Our target is a DUF1801 domain-containing protein from a Planctomycetaceae bacterium; the sequence below may be one domain of it. Against it we set a nanobody, a single antibody domain that reaches its target mostly through three loops, CDR1, CDR2 and CDR3. Everything here, structures and outcomes alike, is computed: the verdicts reflect predicted interface quality, and no experiment stands behind them. Whether any of these designs really binds is unknown.

Target sequence: MPTKKRPVKSAASEQPKRCEHDDSAAVSKYLEETDHPMKSVMESIRSAIVKSDRRITEGIKWNSPSFYLCGWFATMNLRSKESIVLVLHHGAKVKKESRLSETINDPSKLLKWLAADRATITFTSAEDFTKRRKALIAVIKQWADYQFASAQQV

Starting nanobody: QVQLQESGGGSVQAGGSLRLSCVASGSVSSISLMDWYRQAPGKQRELVAGIFSTGIIFYGDFVKGRFTISRDNAKNTVYLQMDSLKPEDTAVYYCAAQNFSRDSTDYFYWGHGTQVTVSS

Predicted structure:
Amino acid sequence: MPTKKRPVKSAASEQPKRCEHDDSAAVSKYLEETDHPMKSVMESIRSAIVKSDRRITEGIKWNSPSFYLCGWFATMNLRSKESIVLVLHHGAKVKKESRLSETINDPSKLLKWLAADRATITFTSAEDFTKRRKALIAVIKQWADYQFASAQQV
Amino acid sequence: QVQLQESGGGSVQAGGSLRLSCVASGSVSSISLMDWYRQAPGKQRELVAGIFSTGIIFYGDFVKGRFTISRDNAKNTVYLQMDSLKPEDTAVYYCAAQNFSRDSTDYFYWGHGTQVTVSS
Repeated sequence: MPTKKRPVKSAASEQPKRCEHDDSAAVSKYLEETDHPMKSVMESIRSAIVKSDRRITEGIKWNSPSFYLCGWFATMNLRSKESIVLVLHHGAKVKKESRLSETINDPSKLLKWLAADRATITFTSAEDFTKRRKALIAVIKQWADYQFASAQQV
Repeated sequence: QVQLQESGGGSVQAGGSLRLSCVASGSVSSISLMDWYRQAPGKQRELVAGIFSTGIIFYGDFVKGRFTISRDNAKNTVYLQMDSLKPEDTAVYYCAAQNFSRDSTDYFYWGHGTQVTVSS
């Protein structure tokens, strides 16, 4: 008979230093205090990303709402009042040897690539987000899997 | 419910090769990751390799190019090709399947394991 147990993840992937990088309270406080016209869209993006994969956590990094899985990989750029830019990345420094841009399947061309390991998505309205939500989730799942896989390779 | 069955284990001499198979059945459409673990006597279970439903693959540190994971979606089967086997690869190898959905309470499954023995 198959043995059914609670999940045993790889030793490297079992929730890294949980409390330091998983701070939903800080993100909620940041969003409550921000004076951004598209605050509801920010919450929708946040929810879509976090709910897409139980491995993803969130916090404040680079003074902005950011998402974490074995390292920070996505950050909201909120400088414009007319849009929200989601930056997908592999940490602060560009990794020239990254194969992210070659690995991610993006048939709707959601991503604007800036380098081998970073791209942006710009949302201009709630309607724009709603139309592209499914494509966003598909890209996030792939980026999260890549982020995890990279951490296993050292 | 997902059921996993490993096969392909056995005994080989050092430098030899084996190919493990893991067949998934049941609610297979919910699987986000199928991976291999191994456990030698007296040691903790450790990650060997994995393949995500997105097609992305990863390997544990000790593999160093000796093992290759692959998938046949039509058969819901994941394979582990093990080459250049060493005595320290001797272990029970387990297949696992995981579901990353936050909506599911049943998100992880183990197979029964298959013995791999490498003689010097």

Residues are numbered straight along each chain as shown, not by an antibody scheme.

What does the site look like? It mixes helix and loop. Target residues V50, K51 and S52 end one helix, and D53, R54, R55 and I56 form the loop after it. Nearby helices add T103, K141, Q142, D145, Y146, F148, A149 and Q152. So a binder meets greasy patches, several positive charges and a few acids, all close together.

In the starting model, the nanobody's CDR2 lies along the helices around D145 and F148, while its CDR3 reaches the loop around R54. Each candidate below changes the incumbent, the best design so far. Try calling each one before reading on.

## F100N + R102Y

Which better describes the F100N + R102Y variant, two swaps in CDR3: a stronger binder than the incumbent, or a weaker one? A weaker one, by prediction, so the starting design stays.

In the incumbent, F100 rests against target D53 and R55 and pairs backbone to backbone with R54. N100 keeps all of that in the model. R102 is where contacts change: its side chain hydrogen-bonds to the backbone of target V50 and I56, and Y102 does not, though it still touches V50 and K51. Losing a long, charged side chain that makes those bonds may be the cost, but the two swaps came together and the pose moves too.

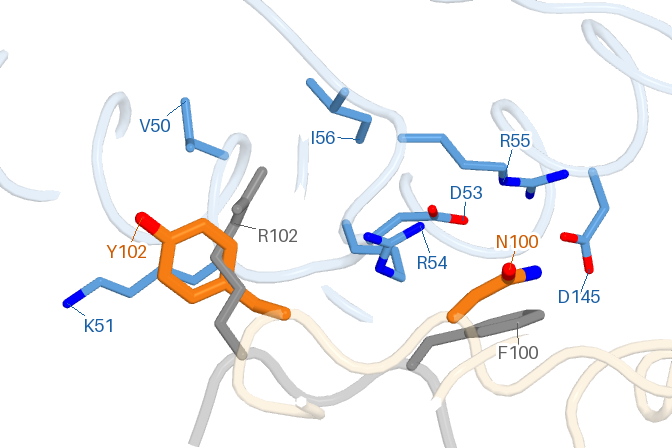
Close-up of F100N and R102Y near target residues V50, K51, D53, R54, R55, I56 and D145, with old side chains in gray, new ones in orange and the target in blue. In every panel, a dashed line is a polar contact in that particular model; some don't hold up in repeat predictions, and the text doesn't count them.

## S32D + F108T

Hypothetically, would S32D in CDR1 plus F108T in CDR3 make this binder worse at binding the target, or better? Better, the model predicts, and both swaps carry forward.

S32 has no steady contact with the target; D32 forms a salt bridge with target K141. Opposite charges attract, so this is a plausible source of the gain. F108 also lacks a steady contact, and T108 only grazes target R54. The pose shifts, and backbone hydrogen bonds from S101 and S104 to R54 disappear, so the improvement comes despite some losses. Nothing here separates the two swaps.

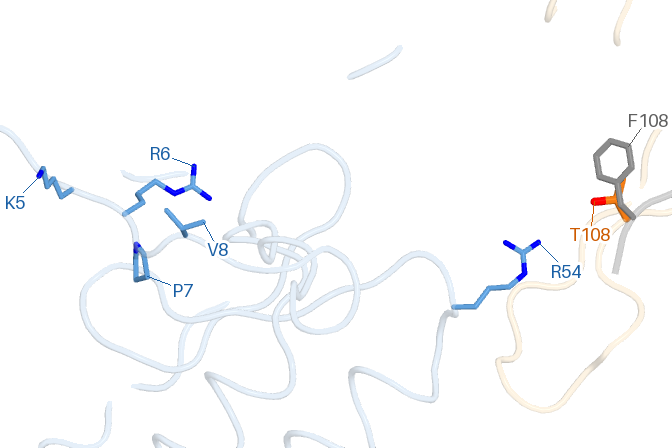
Close-up of F108T near target residues K5, R6, P7, V8 and R54.

## L33S + S101A + D106K

Does L33S in CDR1, together with S101A and D106K in CDR3, bring about stronger binding than that of the incumbent? Yes, stronger binding is predicted, and all three swaps join the incumbent.

Oddly, none of the three does much at the interface itself. Positions 33 and 106 have no steady target contact before or after, and A101 makes only a light touch on target K51 and S52, where S101 lightly met R54. The visible gains are elsewhere: as the pose moves, binder Q98 hydrogen-bonds to target R54, and R102 pairs backbone to backbone with K51. Binder I56 gives up its contact with Q142. The contacts don't say which swap matters.

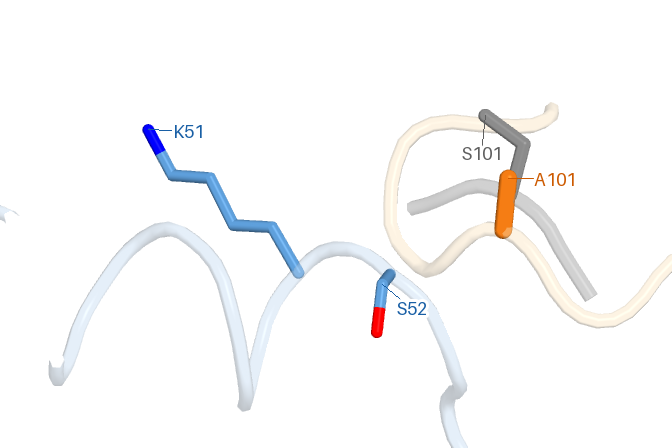
Close-up of S101A near target residues K51 and S52, with the old binder laid onto the new pose.

## F100G + Y107W

Does F100G + Y107W, both in CDR3, leave binding intact? No, it is predicted to impair binding severely, and the incumbent stands.

F100 loses its firm contact with target D53 and R55 and its backbone pairing with R54; G100 offers only a faint touch on D53 and R54. Y107 rests on R54, whereas W107 finds no steady partner. The D32 salt bridge to K141 goes as well, along with binder I56's contacts to T103 and Y146. Glycine has no side chain to fill the space of a phenylalanine ring, which probably contributes, though the pair can't be split.

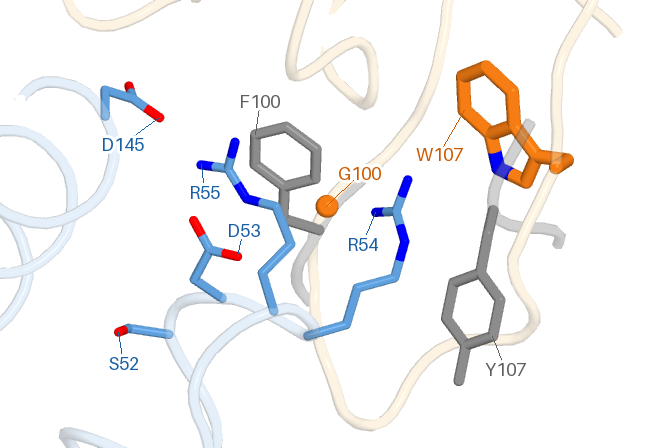
Close-up of F100G and Y107W near target residues S52, D53, R54, R55 and D145.

## I56M + F100K

Give me a call on I56M in CDR2 plus F100K in CDR3: keep, cut, or indifferent? Cut; binding is predicted to worsen greatly.

Binder I56 sits against target T103, D145 and Y146, and F100 against D53 and R55. For the variant, the model can't place either new side chain reliably, so there are no new contacts to read. One likely problem is that K100 brings a positive charge to a spot beside target R54 and R55, which are positive themselves. What M56 contributes remains open.

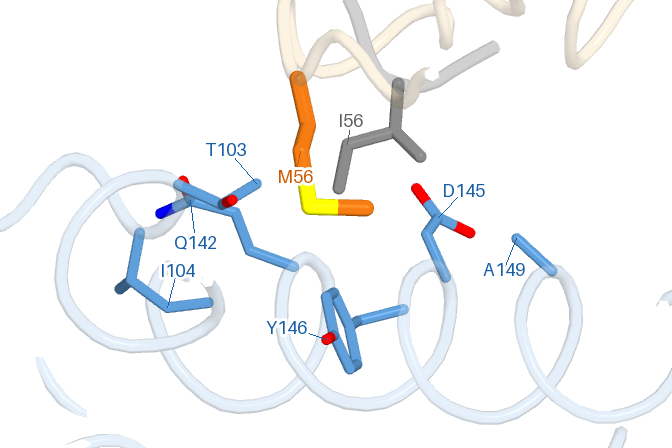
Close-up of I56M near target residues T103, I104, Q142, D145, Y146 and A149.

## F100Y + Y107S

In what direction, if any, would F100Y + Y107S in CDR3 move binding to the target? Downward, and a long way, according to the prediction.

Here position 100 stays aromatic, yet Y100 touches only target R55. The contact with D53 and the backbone pairing with R54 are gone. S107 no longer reaches R54, F52 lets go of R55, and Q98 loses its hydrogen bond to R54. Tyrosine's extra hydroxyl makes it bulkier and more polar than phenylalanine, and that may not suit this pocket, but Y107S shares the blame.

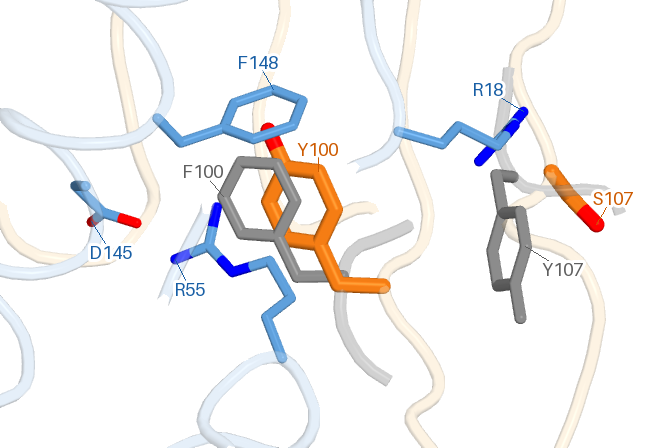
Close-up of F100Y and Y107S near target residues R18, R55, D145 and F148, with the old binder laid onto the new pose.

## F52Y + F100D + Y107E

Which better describes the F52Y + F100D + Y107E variant, one swap in CDR2 and two in CDR3: a stronger binder than the incumbent, or a weaker one? A far weaker one, by prediction.

F52 lies against target R55, D145 and F148; F100 and Y107 hold the D53 to R55 stretch. None of the three replacements settles into a trustworthy position. Two aromatic rings become acids, which trades greasy surface for charge, and that is a reasonable suspect. With three swaps at once, no single one can be blamed.

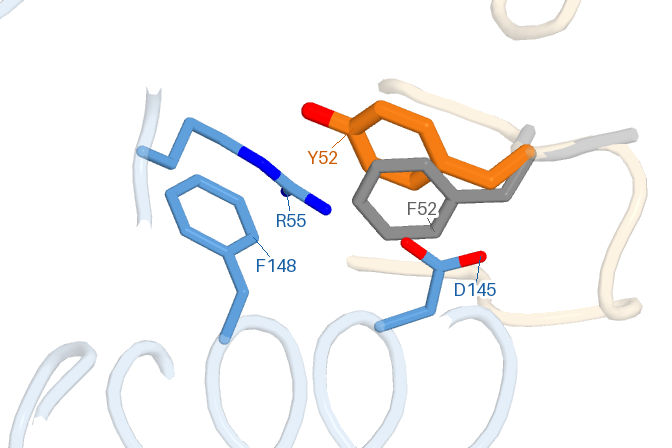
Close-up of F52Y near target residues R55, D145 and F148, with the variant laid onto the earlier design's pose.

## F58L + Y107S + T108W

Hypothetically, would F58L in CDR2 with Y107S and T108W in CDR3 make this binder worse at binding the target, or better? Much worse, the model predicts.

F58 covers target F148, A149 and Q152; L58 keeps the first two and loses Q152. S107 still touches R54 this time, and W108 has no steady contact. A101 and S104 even gain backbone hydrogen bonds to R54. Against that, the D32 salt bridge to K141, the F52 contact with R55 and the Q98 hydrogen bond to R54 all vanish. Leucine is smaller than phenylalanine and has no ring, which may explain the reduced cover, though not the whole drop.

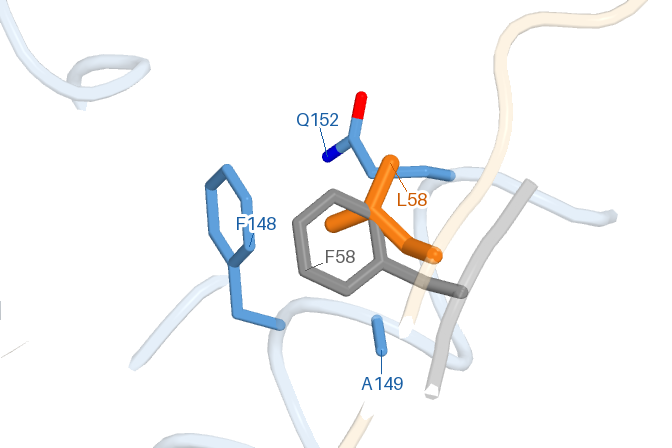
Close-up of F58L near target residues F148, A149 and Q152.

## F100H + R102F + T108M

Does F100H + R102F + T108M, all in CDR3, bring about stronger binding than that of the incumbent? No, binding is predicted to weaken sharply.

The incumbent's R102 is busy: its side chain hydrogen-bonds to the backbone of target V50 and I56, it lies against V50, K51 and R54, and its own backbone pairs with K51. F102 cannot make those side-chain hydrogen bonds, a likely loss. The model has no dependable placement for any of the three new residues, so their shares stay unknown.

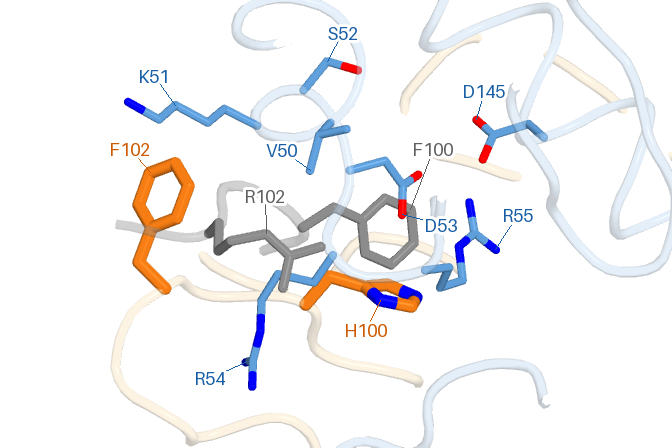
Close-up of F100H and R102F near target residues V50, K51, S52, D53, R54, R55 and D145.

## F100Q

Does F100Q, a lone swap in CDR3, leave binding intact? No, it is predicted to impair binding badly.

Now position 100 stands alone, and the verdict belongs to it. F100's contacts with D53 and R55, and its pairing with R54, give way to a glutamine the model can't position with confidence. Glutamine is polar and has no aromatic ring, so it probably makes a poor stand-in for phenylalanine here.

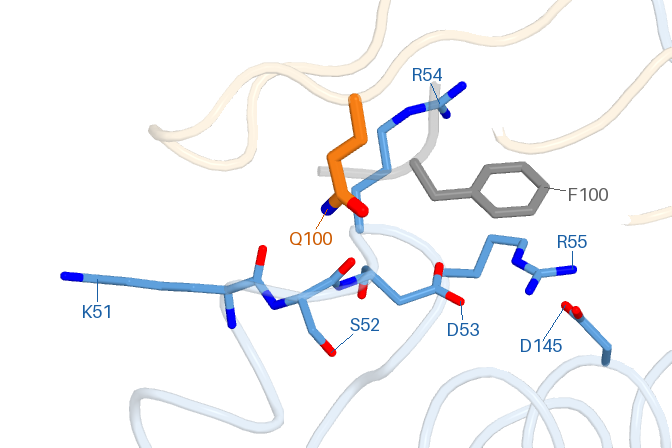
Close-up of F100Q near target residues K51, S52, D53, R54, R55 and D145, with the variant laid onto the earlier design's pose.

## D32P + Q98T

Give me a call on D32P in CDR1 plus Q98T in CDR3: keep, cut, or indifferent? Cut; the prediction is much weaker binding.

D32 holds the salt bridge to target K141, and Q98 hydrogen-bonds to R54. Proline carries no charge, so that salt bridge cannot form. Whether T98 replaces any of Q98's role is unclear, since neither new residue is placed reliably, and the two losses arrive together.

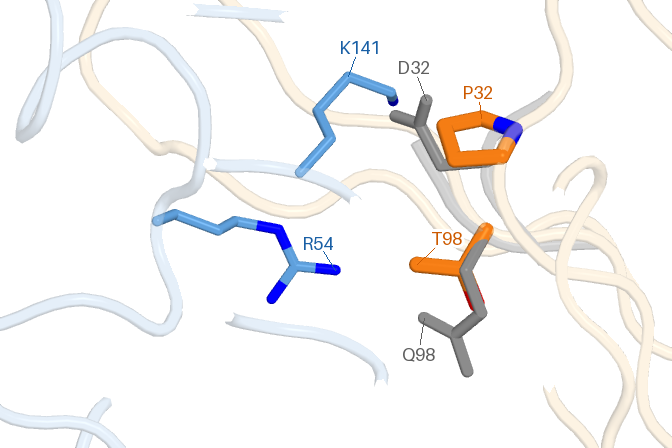
Close-up of D32P and Q98T near target residues R54 and K141, with the variant laid onto the earlier design's pose.

## T105D

In what direction, if any, would T105D in CDR3 move binding to the target? Upward, by prediction, and D105 joins the incumbent.

Why? The contacts don't tell us. Neither T105 nor D105 has a steady target contact, and although the pose shifts, no other contact is clearly gained or lost. The gain belongs to this swap, but its mechanism stays open.

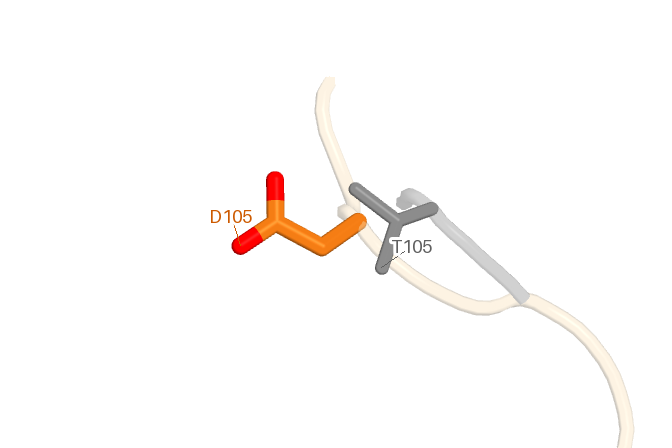
Close-up of T105D, with no target residue close enough to be drawn.

## F52I + Y107D + T108E

Which better describes the F52I + Y107D + T108E variant, with one swap in CDR2 and two in CDR3: a stronger binder than the incumbent, or a weaker one? A far weaker one, the model expects.

F52 touches target R55, D145 and F148, Y107 rests on R54, and T108 just grazes R54. Isoleucine is still greasy, but it lacks the ring, which may matter at position 52. The new side chains have no reliable placement, and the three effects can't be untangled.

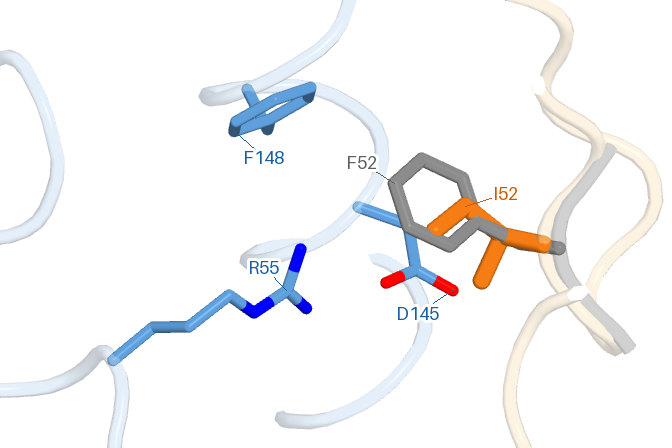
Close-up of F52I near target residues R55, D145 and F148, with the variant laid onto the earlier design's pose.

## D103Q

Hypothetically, would D103Q in CDR3 make this binder worse at binding the target, or better? Far worse, by prediction, from a single swap.

D103 makes only a light contact with target K51, and Q103 makes none. Glutamine is similar in shape but uncharged, so a lost attraction to that lysine is a fair guess. So slight a contact hardly accounts for so large a drop; the pose also shifts.

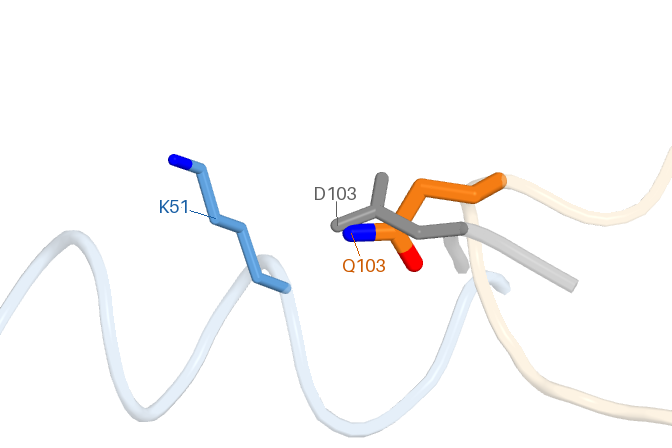
Close-up of D103Q near target residue K51.

## F52Y

Does F52Y, alone in CDR2, bring about stronger binding than that of the incumbent? No, binding is predicted to weaken greatly.

Y52 keeps its contact with target D145 but loses R55 and F148, and neighboring F58 loses F148 too. The added hydroxyl is the only chemical difference, so its bulk or polarity is the likely trouble.

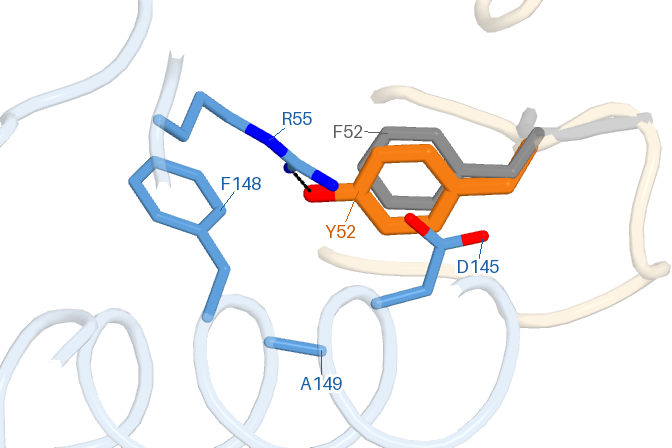
Close-up of F52Y near target residues R55, D145, F148 and A149.

## What the target wants

The best design is the one that took in T105D. It carries S32D, L33S, S101A, T105D, D106K and F108T, and is predicted to be far better than the start.

Final nanobody: QVQLQESGGGSVQAGGSLRLSCVASGSVSSIDSMDWYRQAPGKQRELVAGIFSTGIIFYGDFVKGRFTISRDNAKNTVYLQMDSLKPEDTAVYYCAAQNFARDSDKYTYWGHGTQVTVSS

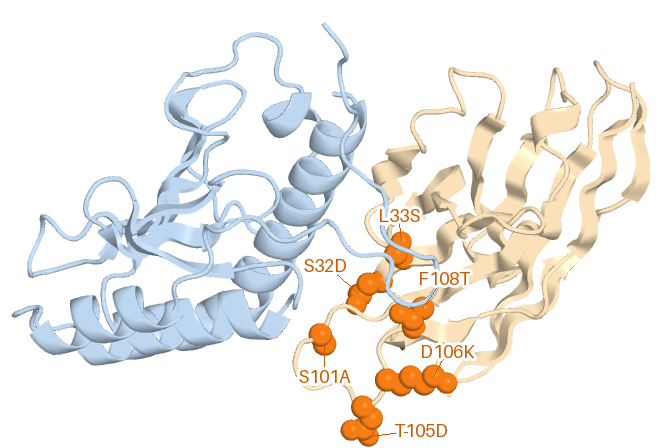
The whole final complex, with the target in pale blue, the binder in pale orange and the side chains that differ from the start as orange spheres.

So what do the predictions favor? First, phenylalanine at binder positions 52 and 100. F52Y and F100Q each fail alone, and every other replacement tried at either position fails in company. Even tyrosine doesn't pass at 52, and at 100 it fails alongside Y107S.

Second, acids in the right places. D103 matters by itself, and D105 helps by itself for reasons unseen. D32 fits target K141 well, though it was gained and lost only alongside other swaps.

Third, with more doubt, keep R102 for its hydrogen bonds to the target's backbone, I56 and F58 for greasy cover over the helices, and Y107 against target R54. Their replacements all lose, but never alone. T54 and N99 also make hydrogen bonds, to target D145 and R54, and were never varied.

What is best avoided? Polar or charged side chains in place of F100, any trimming or decorating of F52, and neutralizing D103.